Nanobody design against the helical face of an XRE family regulator

The target is an XRE family transcriptional regulator from Bacteria, and the sequence shown may be one domain of it. The family is known for helix-turn-helix proteins that bind DNA. The binder is a nanobody (VHH), a single antibody domain that reaches its target mainly through three loops, CDR1 to CDR3. The chemical problem is a mixed surface: small nonpolar side chains lie among long charged ones, so a binder must cover the greasy patches and also answer the charges.

Target: MNMKVFFRNLIQRCTMTVNDAVAKRIAKLLAEKNMTQYRLEQLSGIQHGHMQWIMSGKSKTVTLSTVMMIAHGFGMTVLEFLNDDSFLYENLDVE
Starting binder: EVQLVESGGGVVQPGGSLRLSCVASRIDFSDSLMAWYRQTPGNQRDWLATIDSDGNTSYADSVKGRFTVSRDNAKNTVYLQMNSLRPEDTALYYCRDFDDVYWGQGTLVTVSS

In silico complex, binder last:
Amino acid sequence: MNMKVFFRNLIQRCTMTVNDAVAKRIAKLLAEKNMTQYRLEQLSGIQHGHMQWIMSGKSKTVTLSTVMMIAHGFGMTVLEFLNDDSFLYENLDVE
Amino acid sequence: EVQLVESGGGVVQPGGSLRLSCVASRIDFSDSLMAWYRQTPGNQRDWLATIDSDGNTSYADSVKGRFTVSRDNAKNTVYLQMNSLRPEDTALYYCRDFDDVYWGQGTLVTVSS
């Protein structure tokens, strides 16, 4: 086995984008709070098309201001929102 | 390697029902955060429903009251029960494991008008 191919495959299998982590956190919180994506859009002020891009993985990154708006929409501080294992550095491709 | 296999799609008349299945190939499936999406030609995949490890669920407004997501951890399977189907529900349906970056091939649902 070529070691470069092995490491590339391992990284790809274990590594998600920052956007993927945000989408996962949103999905988890919507389920826990029995809350619709529409309601989050209204509370956060994020446009529907932008939320669709985040949730579907079309974006690679998400701005801190957007994360702060999402956290506010859930009634959380940004620190509370980010307090999840999906944001651990070893789990993400932060390029 | 396919991690998720969707099935149960088909052709149904408006007002009809279908149940989709998604079998996952992960060891710790009971800890997973799973979702259903759908996609029409020329459009992005739209989120429909999420189910977490505790069985909590959330739905998009367009399907709330008509679609129900559920899971069977013993079978590594997530279901989407679709009732009161409409022509606009015609799409490729995908399940998603939020710990995975890959999409499967999906299962086609056609609601004939």

Residues are numbered sequentially along each chain. Structures and outcomes alike are computed, not measured: each change in binding reflects how a structure prediction model rates that variant's interface.

On the target, Ala27, Leu30 and Ala31 offer nonpolar surface, flanked by Lys24, Lys28 and Glu32. Asp20 and Lys58 add charge, and a loop runs through Arg13, Cys14, Thr15 and Met16. In the starting binder, Leu33 of CDR1 and Thr50 of CDR2 lie on the alanine side, Arg96 of CDR3 forms a salt bridge with the target's Asp20, and Asp99 forms one with Lys24.

The first variant is Asn56→Gly + Tyr59→Phe + Phe98→Trp. In CDR2, Asn56 rests on the target's Ala31 and Tyr59 grazes Thr36 and Gln37; in CDR3, Phe98 covers Lys24 and Ala27. The mutations are predicted to yield a binder that, compared to the starting design, grips the target far less firmly. The model finds no placement it trusts, so there are no new contacts to read. Tryptophan is larger than phenylalanine and may crowd the helix, though the three changes cannot be separated.

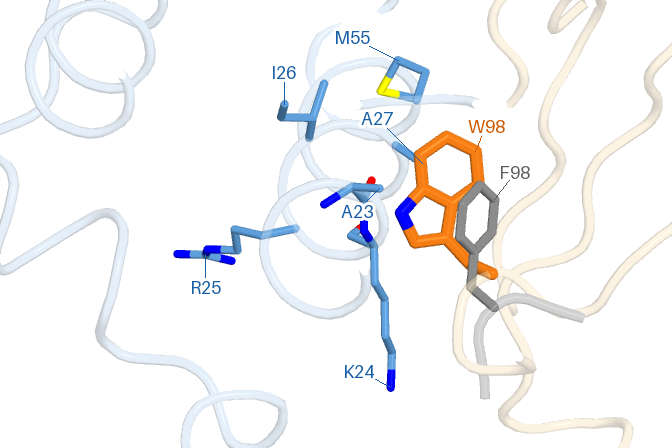
Phe98→Trp laid onto the earlier design's pose, with the old side chain gray, the new one orange and target residues including Lys24, Ala27 and Met55 blue. The close-ups each come from a single predicted structure, whose polar contacts are dashed; a bond that most other predictions lack is treated as absent in the text.

Next comes Ser58→Leu + Tyr59→Leu + Phe98→Asp. Ser58, in CDR2, touches the target's Leu30 and its side chain hydrogen-bonds to the backbone of Met35. Tyr59 and Phe98 are as before. If you make these mutations in this binder, predicted binding to the target goes down by a large margin. Again no reliable pose emerges. One plausible cause is the aspartate, which puts a charge where a ring had covered nonpolar Ala27.

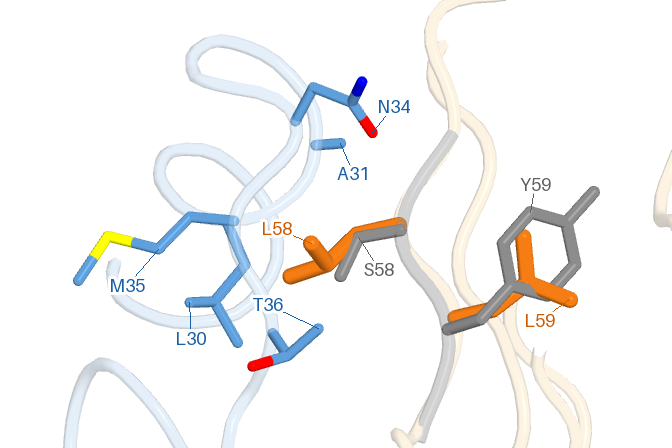
Ser58→Leu and Tyr59→Leu laid onto the earlier design's pose, near the target's Leu30, Ala31, Asn34, Met35 and Thr36.

The third variant is Ser58→Ala + Tyr59→Ser + Asp100→Leu. Position 100, in CDR3, has no steady contact with the target. Note: this combination is expected to strengthen the complex with the target, and it becomes the best design so far. Ala58 still covers Leu30 but gives up the hydrogen bond to Met35, Ser59 grazes the same two residues, and Leu100 remains without steady contact. The binder's Trp47, in the framework, now also packs against Leu30. A small nonpolar alanine plausibly suits this greasy spot, but the gain belongs to the set.

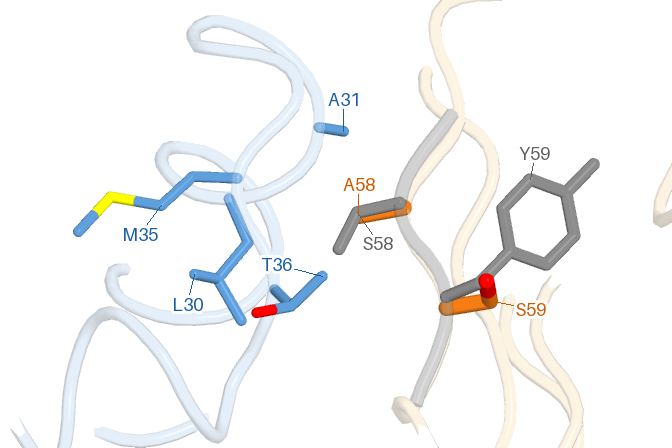
Ser58→Ala and Tyr59→Ser near the target's Leu30, Ala31, Met35 and Thr36.

From that design, take Thr50→Ser + Asp52→Phe + Phe98→Gly. Thr50 sits on the target's Ala27, Asp52 of CDR2 on Ala31, and Phe98 now covers Ala23, Lys24 and Ala27. Per the model, binding after these mutations, relative to the best design so far, moves sharply downward. The predicted complex has no dependable geometry. Glycine has no side chain to cover what Phe98 covered, which may contribute.

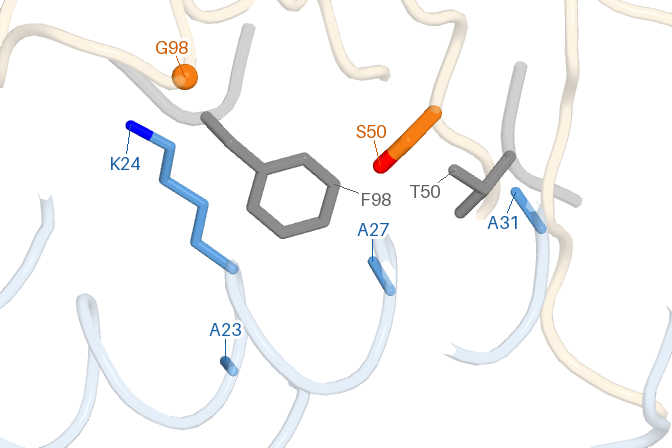
Phe98→Gly and Thr50→Ser near the target's Ala23, Lys24, Ala27 and Ala31.

The next variant is Asp52→Ile + Asp97→Glu + Phe98→Met. Asp52 and Phe98 have the contacts just described, while Asp97, in CDR3, has no steady one. These mutations are predicted to yield a binder that, compared to the best design so far, grips the target more firmly, so all three are kept. The pose shifts. Ile52 reaches the target's Lys28, Ala31 and Glu32, Met98 keeps Lys24 and Ala27, and Glu97 still touches nothing steadily. Elsewhere, the binder's Asp46 gains a salt bridge with Lys58, the backbone of Trp47 a hydrogen bond to Ser56, and Ala58 a contact with Ala31. In exchange, Leu33 leaves Ala27, Tyr37 loses its hydrogen bond to the backbone of Met55, and Trp47 leaves Leu30. Isoleucine probably helps by offering more nonpolar surface than aspartate.

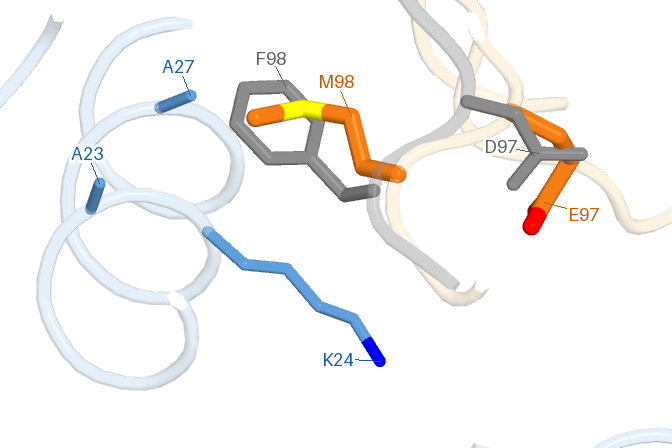
Phe98→Met and Asp97→Glu near the target's Ala23, Lys24 and Ala27.

Now try Ala58→Met + Leu100→Thr + Tyr102→Ile. Ala58 lies on the target's Leu30 and Ala31, Leu100 grazes Val5 and Asn9, and Tyr102, late in CDR3, packs against Gln12. If you make these mutations in this binder, predicted binding goes down, and by a lot. The model cannot settle on a pose. Methionine is much longer than alanine, so crowding at position 58 is one possible reason.

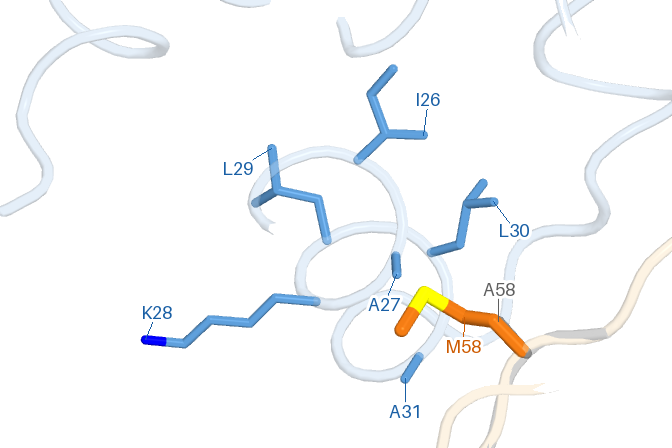
Ala58→Met laid onto the earlier design's pose, near the target's Ala27, Lys28, Leu30 and Ala31.

Thr50→Ile + Asp99→Ser + Val101→Lys follows, again on the best design so far. Thr50 covers the target's Ala27. Asp99 forms a salt bridge with Lys24, packs against Met1, Val5 and Lys24, and hydrogen-bonds through its backbone to Asn9. Val101, also in CDR3, covers Cys14, Thr15 and Met16. Note: this set is expected to weaken the complex with the target severely. The binder lands in a different pose: Ile50 touches Ala27 and Ala31, Ser99 keeps only a backbone-to-backbone hydrogen bond with Tyr38, and Lys101 merely brushes Thr36. Serine carries no charge to pair with Lys24, a likely part of the loss.

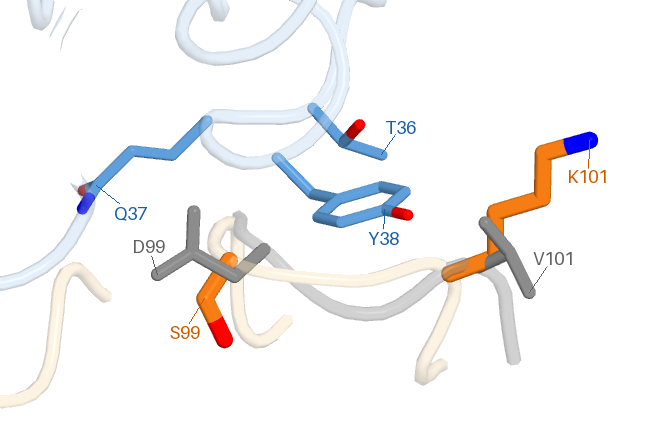
Asp99→Ser and Val101→Lys, with the old binder laid onto the new pose, near the target's Thr36, Gln37 and Tyr38.

The next set is Leu33→Val + Thr50→Gly + Ile52→Asn. Leu33 packs against the target's Lys24 and Lys28, Thr50 against Ala27, and Ile52 against Lys28, Ala31 and Glu32. Per the model, binding after these mutations, relative to the best design so far, moves far downward. No pose can be relied on. All three replacements offer less nonpolar surface, which would plausibly weaken the hold on the helix.

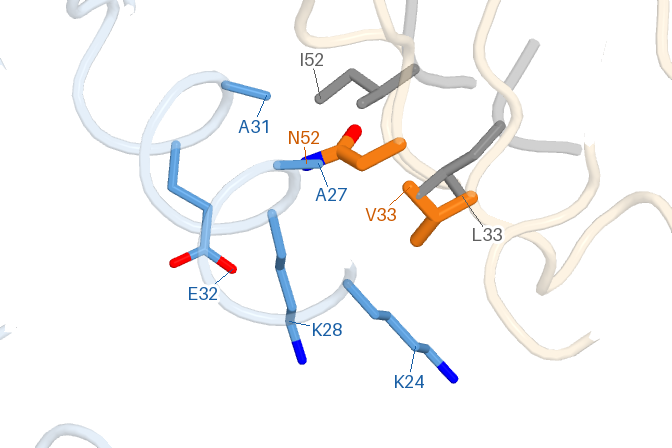
Ile52→Asn and Leu33→Val near the target's Lys24, Ala27, Lys28, Ala31 and Glu32.

Consider Met98→Phe + Leu100→Lys + Val101→Phe, all in CDR3. Met98 covers the target's Lys24 and Ala27, Leu100 grazes Val5 and Asn9, and Val101 lies on Cys14, Thr15 and Met16. The mutations are predicted to yield a binder that, compared to the best design so far, grips the target less firmly, though this is no collapse. Phe98 keeps Lys24 but not Ala27, Lys100 has no steady contact, and Phe101 keeps Thr15 and Met16 but not Cys14. Asp99 also stops packing against Lys24. The stiffer ring may follow this surface less well than flexible methionine.

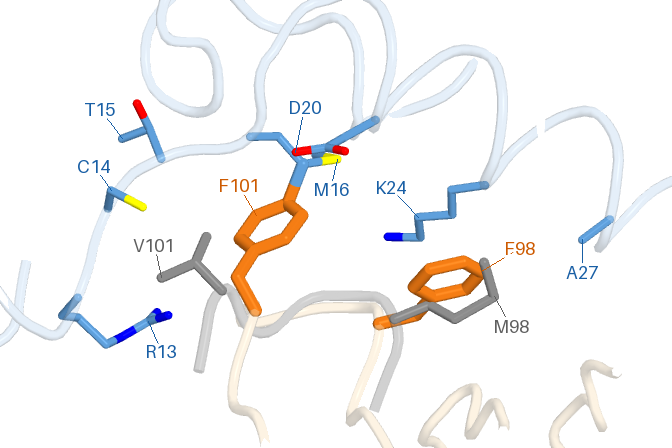
Val101→Phe and Met98→Phe near the target's Cys14, Thr15, Met16, Lys24 and Ala27.

Arg26→Trp + Ile52→Trp + Val101→Asn is next. Arg26, in CDR1, hydrogen-bonds through its backbone to the target's Arg8; Ile52 and Val101 have the contacts already given. If you make these mutations in this binder, predicted binding to the target goes down steeply. The modelled arrangement is too uncertain to interpret. Tryptophan at 52 is far bulkier than isoleucine and may not fit.

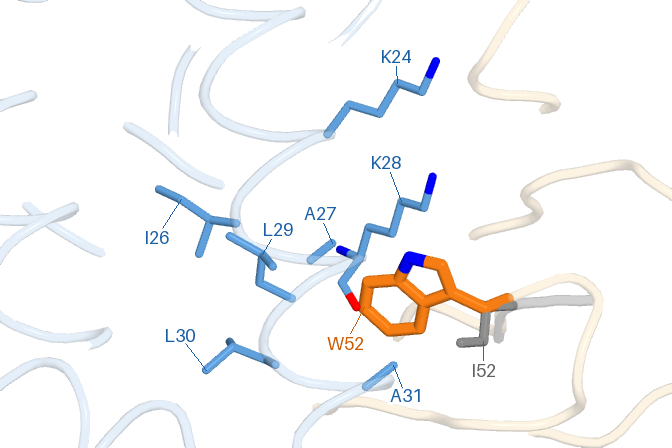
Ile52→Trp laid onto the earlier design's pose, near the target's Lys24, Ala27, Lys28 and Ala31.

A related set is Arg26→His + Leu33→Ala + Ile52→Thr. The old residues touch Arg8, the pair Lys24 and Lys28, and the group Lys28, Ala31 and Glu32, respectively. Note: these mutations are expected to weaken the complex with the target greatly. The model offers no credible pose. Alanine and threonine both provide less nonpolar surface than the residues they replace, a reasonable but unproven explanation.

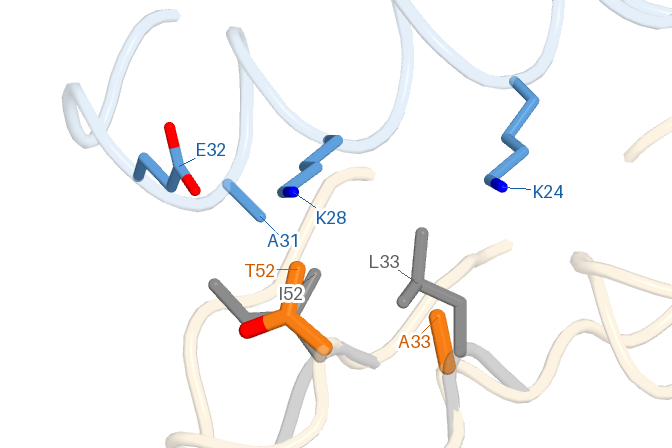
Ile52→Thr and Leu33→Ala laid onto the earlier design's pose, near the target's Lys24, Lys28, Ala31 and Glu32.

Turn to Thr50→Ser + Asn56→Trp + Tyr102→Asp. Thr50 lies on the target's Ala27, Asn56 on Ala31 and Tyr102 on Gln12. Per the model, binding after these mutations, relative to the best design so far, moves downward, and strongly. Once more the placement is unreliable. Tryptophan is much larger than asparagine and could be hard to accommodate beside Ala31.

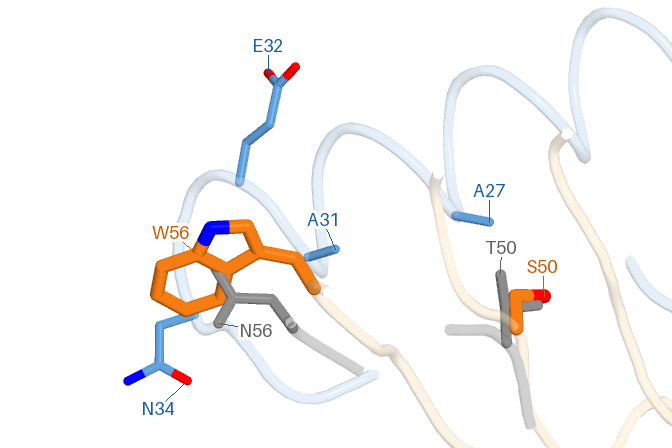
Asn56→Trp and Thr50→Ser near the target's Ala27, Ala31, Glu32 and Asn34.

Thr50→Met + Ile52→Leu + Thr57→Trp stays within CDR2. Thr50 and Ile52 hold their usual places, and Thr57 grazes the target's Ala31. These mutations are predicted to yield a binder that, compared to the best design so far, grips the target much less firmly. The pose is different: Met50 packs against Ala27 and Lys28, Leu52 against Ala23 and Ala27, and Trp57 only brushes Lys24. Plenty of nonpolar contact remains, so these contacts do not explain the size of the drop.

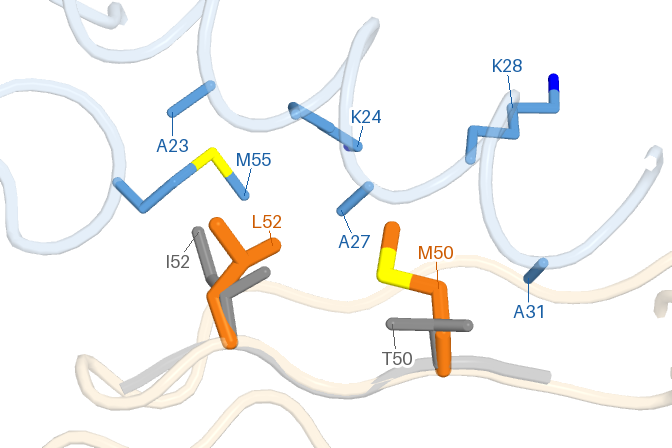
Ile52→Leu and Thr50→Met, with the old binder laid onto the new pose, near the target's Ala23, Ala27, Lys28 and Ala31.

Next, Asn56→Lys + Ser59→Ala + Val101→Gly. Asn56 rests on the target's Ala31, Ser59 grazes Gln37, and Val101 covers Cys14, Thr15 and Met16. If you make these mutations in this binder, predicted binding to the target goes up, and the variant becomes the best design so far. Lys56 and Ala59 keep the old contacts, while Gly101 trades packing for a backbone hydrogen bond to Thr15. Backbone hydrogen bonds also appear from Arg45 to Lys58 and from Met98 to Lys24, and Leu100 now packs against Cys14. Ile52 loses Glu32, and Asp61 loses its contacts with His48. Without a side chain, glycine may let the loop sit closer to Thr15.

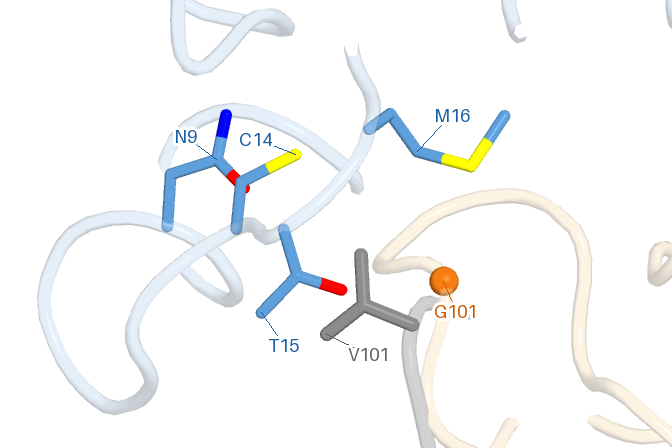
Val101→Gly near the target's Asn9, Cys14, Thr15 and Met16.

On this new design, try Leu33→Trp + Ile52→His + Lys56→Asp. Leu33 packs against the target's Lys24 and Lys28, Ile52 against Lys28 and Ala31, and Lys56 against Ala31. Note: the set is expected to weaken the complex with the target profoundly. No pose can be trusted. Histidine is more polar than isoleucine, which may suit the nonpolar part of this site poorly.

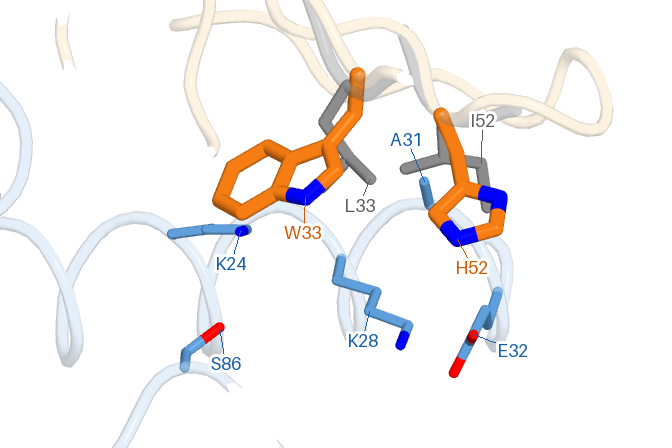
Leu33→Trp and Ile52→His laid onto the earlier design's pose, near the target's Lys24, Lys28, Ala31 and Glu32.

Asp28→Glu + Thr50→Ser + Gly101→Met comes next. Asp28, in CDR1, has no steady contact, Thr50 covers the target's Ala27, and the backbone of Gly101 hydrogen-bonds to Thr15. Per the model, binding after these mutations, relative to the best design so far, moves downward by a wide margin. Glu28 still touches nothing steadily, Ser50 only skims Ala27, and Met101 packs against Met16, Asp20 and Lys24. The pose shifts, costing the backbone hydrogen bonds of Arg45 to Lys58 and Trp47 to Ser56, and the salt bridge from Asp46 to Lys58. The larger side chain at 101 may force that shift.

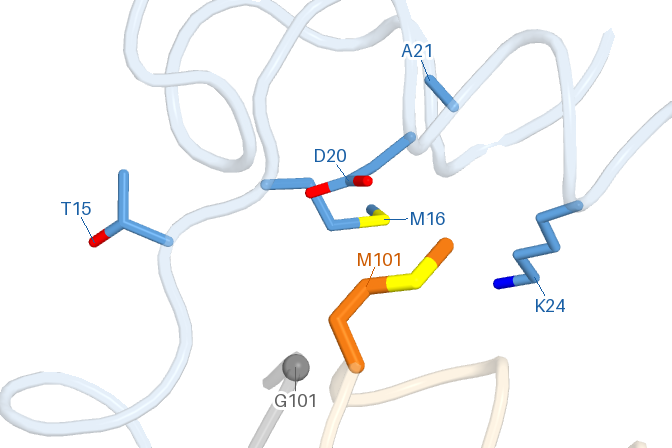
Gly101→Met near the target's Thr15, Met16, Asp20, Ala21 and Lys24.

The last variant is Ile52→Val + Arg96→Ser + Leu100→Tyr. Ile52 packs against the target's Lys28 and Ala31, and Arg96 forms the salt bridge with Asp20. Leu100 covers Gln12 and Cys14 and hydrogen-bonds through its backbone to Thr15. The mutations are predicted to yield a binder that, compared to the best design so far, grips the target far less firmly. Val52 merely grazes Lys28, Ala31 and Glu32, Ser96 has no steady contact, and Tyr100 just brushes Cys14. The same contacts of Arg45, Asp46 and Trp47 vanish as in the previous variant. Uncharged serine cannot replace arginine's salt bridge, a likely contributor.

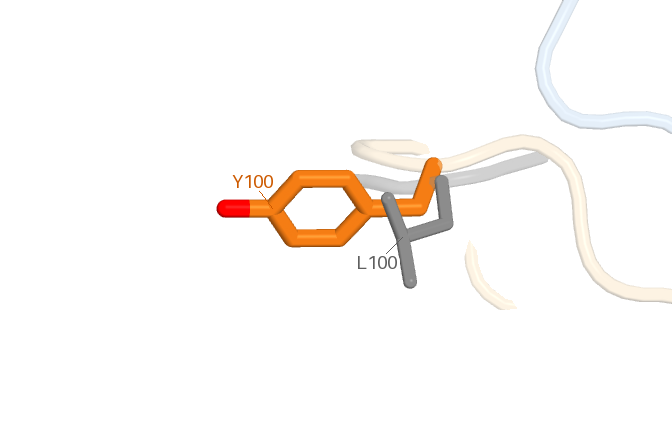
Leu100→Tyr, with the old binder laid onto the new pose; no target residue is close enough to be drawn.

The overall best is therefore the design that gained Lys56, Ala59 and Gly101, on top of Ala58, Leu100, Ile52, Glu97 and Met98. Its binding is predicted to be far stronger than the starting binder's.

Final binder: EVQLVESGGGVVQPGGSLRLSCVASRIDFSDSLMAWYRQTPGNQRDWLATIISDGKTAAADSVKGRFTVSRDNAKNTVYLQMNSLRPEDTALYYCREMDLGYWGQGTLVTVSS

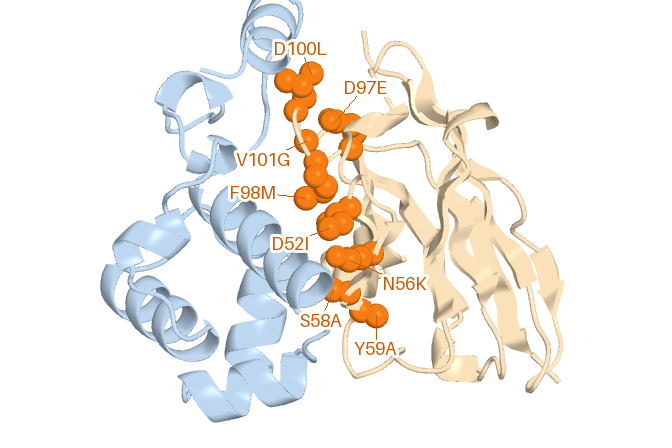
The whole final complex, target pale blue and binder pale orange, with the side chains that differ from the start as orange spheres.

What does this target want from a binder? The predictions favor a medium-sized nonpolar side chain at 52, against the target's Lys28 and Ala31. Isoleucine serves there, while every set replacing it, whether with smaller, larger or more polar residues, fares much worse. They also favor leucine at 33, threonine at 50 over Ala27, and a small alanine at 58 beside Leu30 and Ala31. At 98, flexible methionine is favored over Lys24; phenylalanine is tolerated, but sets with tryptophan, aspartate or glycine there do badly.

Charges need partners: Arg96 for Asp20, Asp99 for Lys24, and Asp46 for Lys58. Against the 12 to 15 loop, the favored residues are Leu100, Gly101 and Tyr102, with glycine making its contact through the backbone. Lysine at 56 is accepted, whereas position 59 barely meets the target. Best avoided are bulk at 58, polar residues at 52, and loss of the charges at 96 and 99. Since mutations always came in threes, each of these lessons is a lean, not a proof.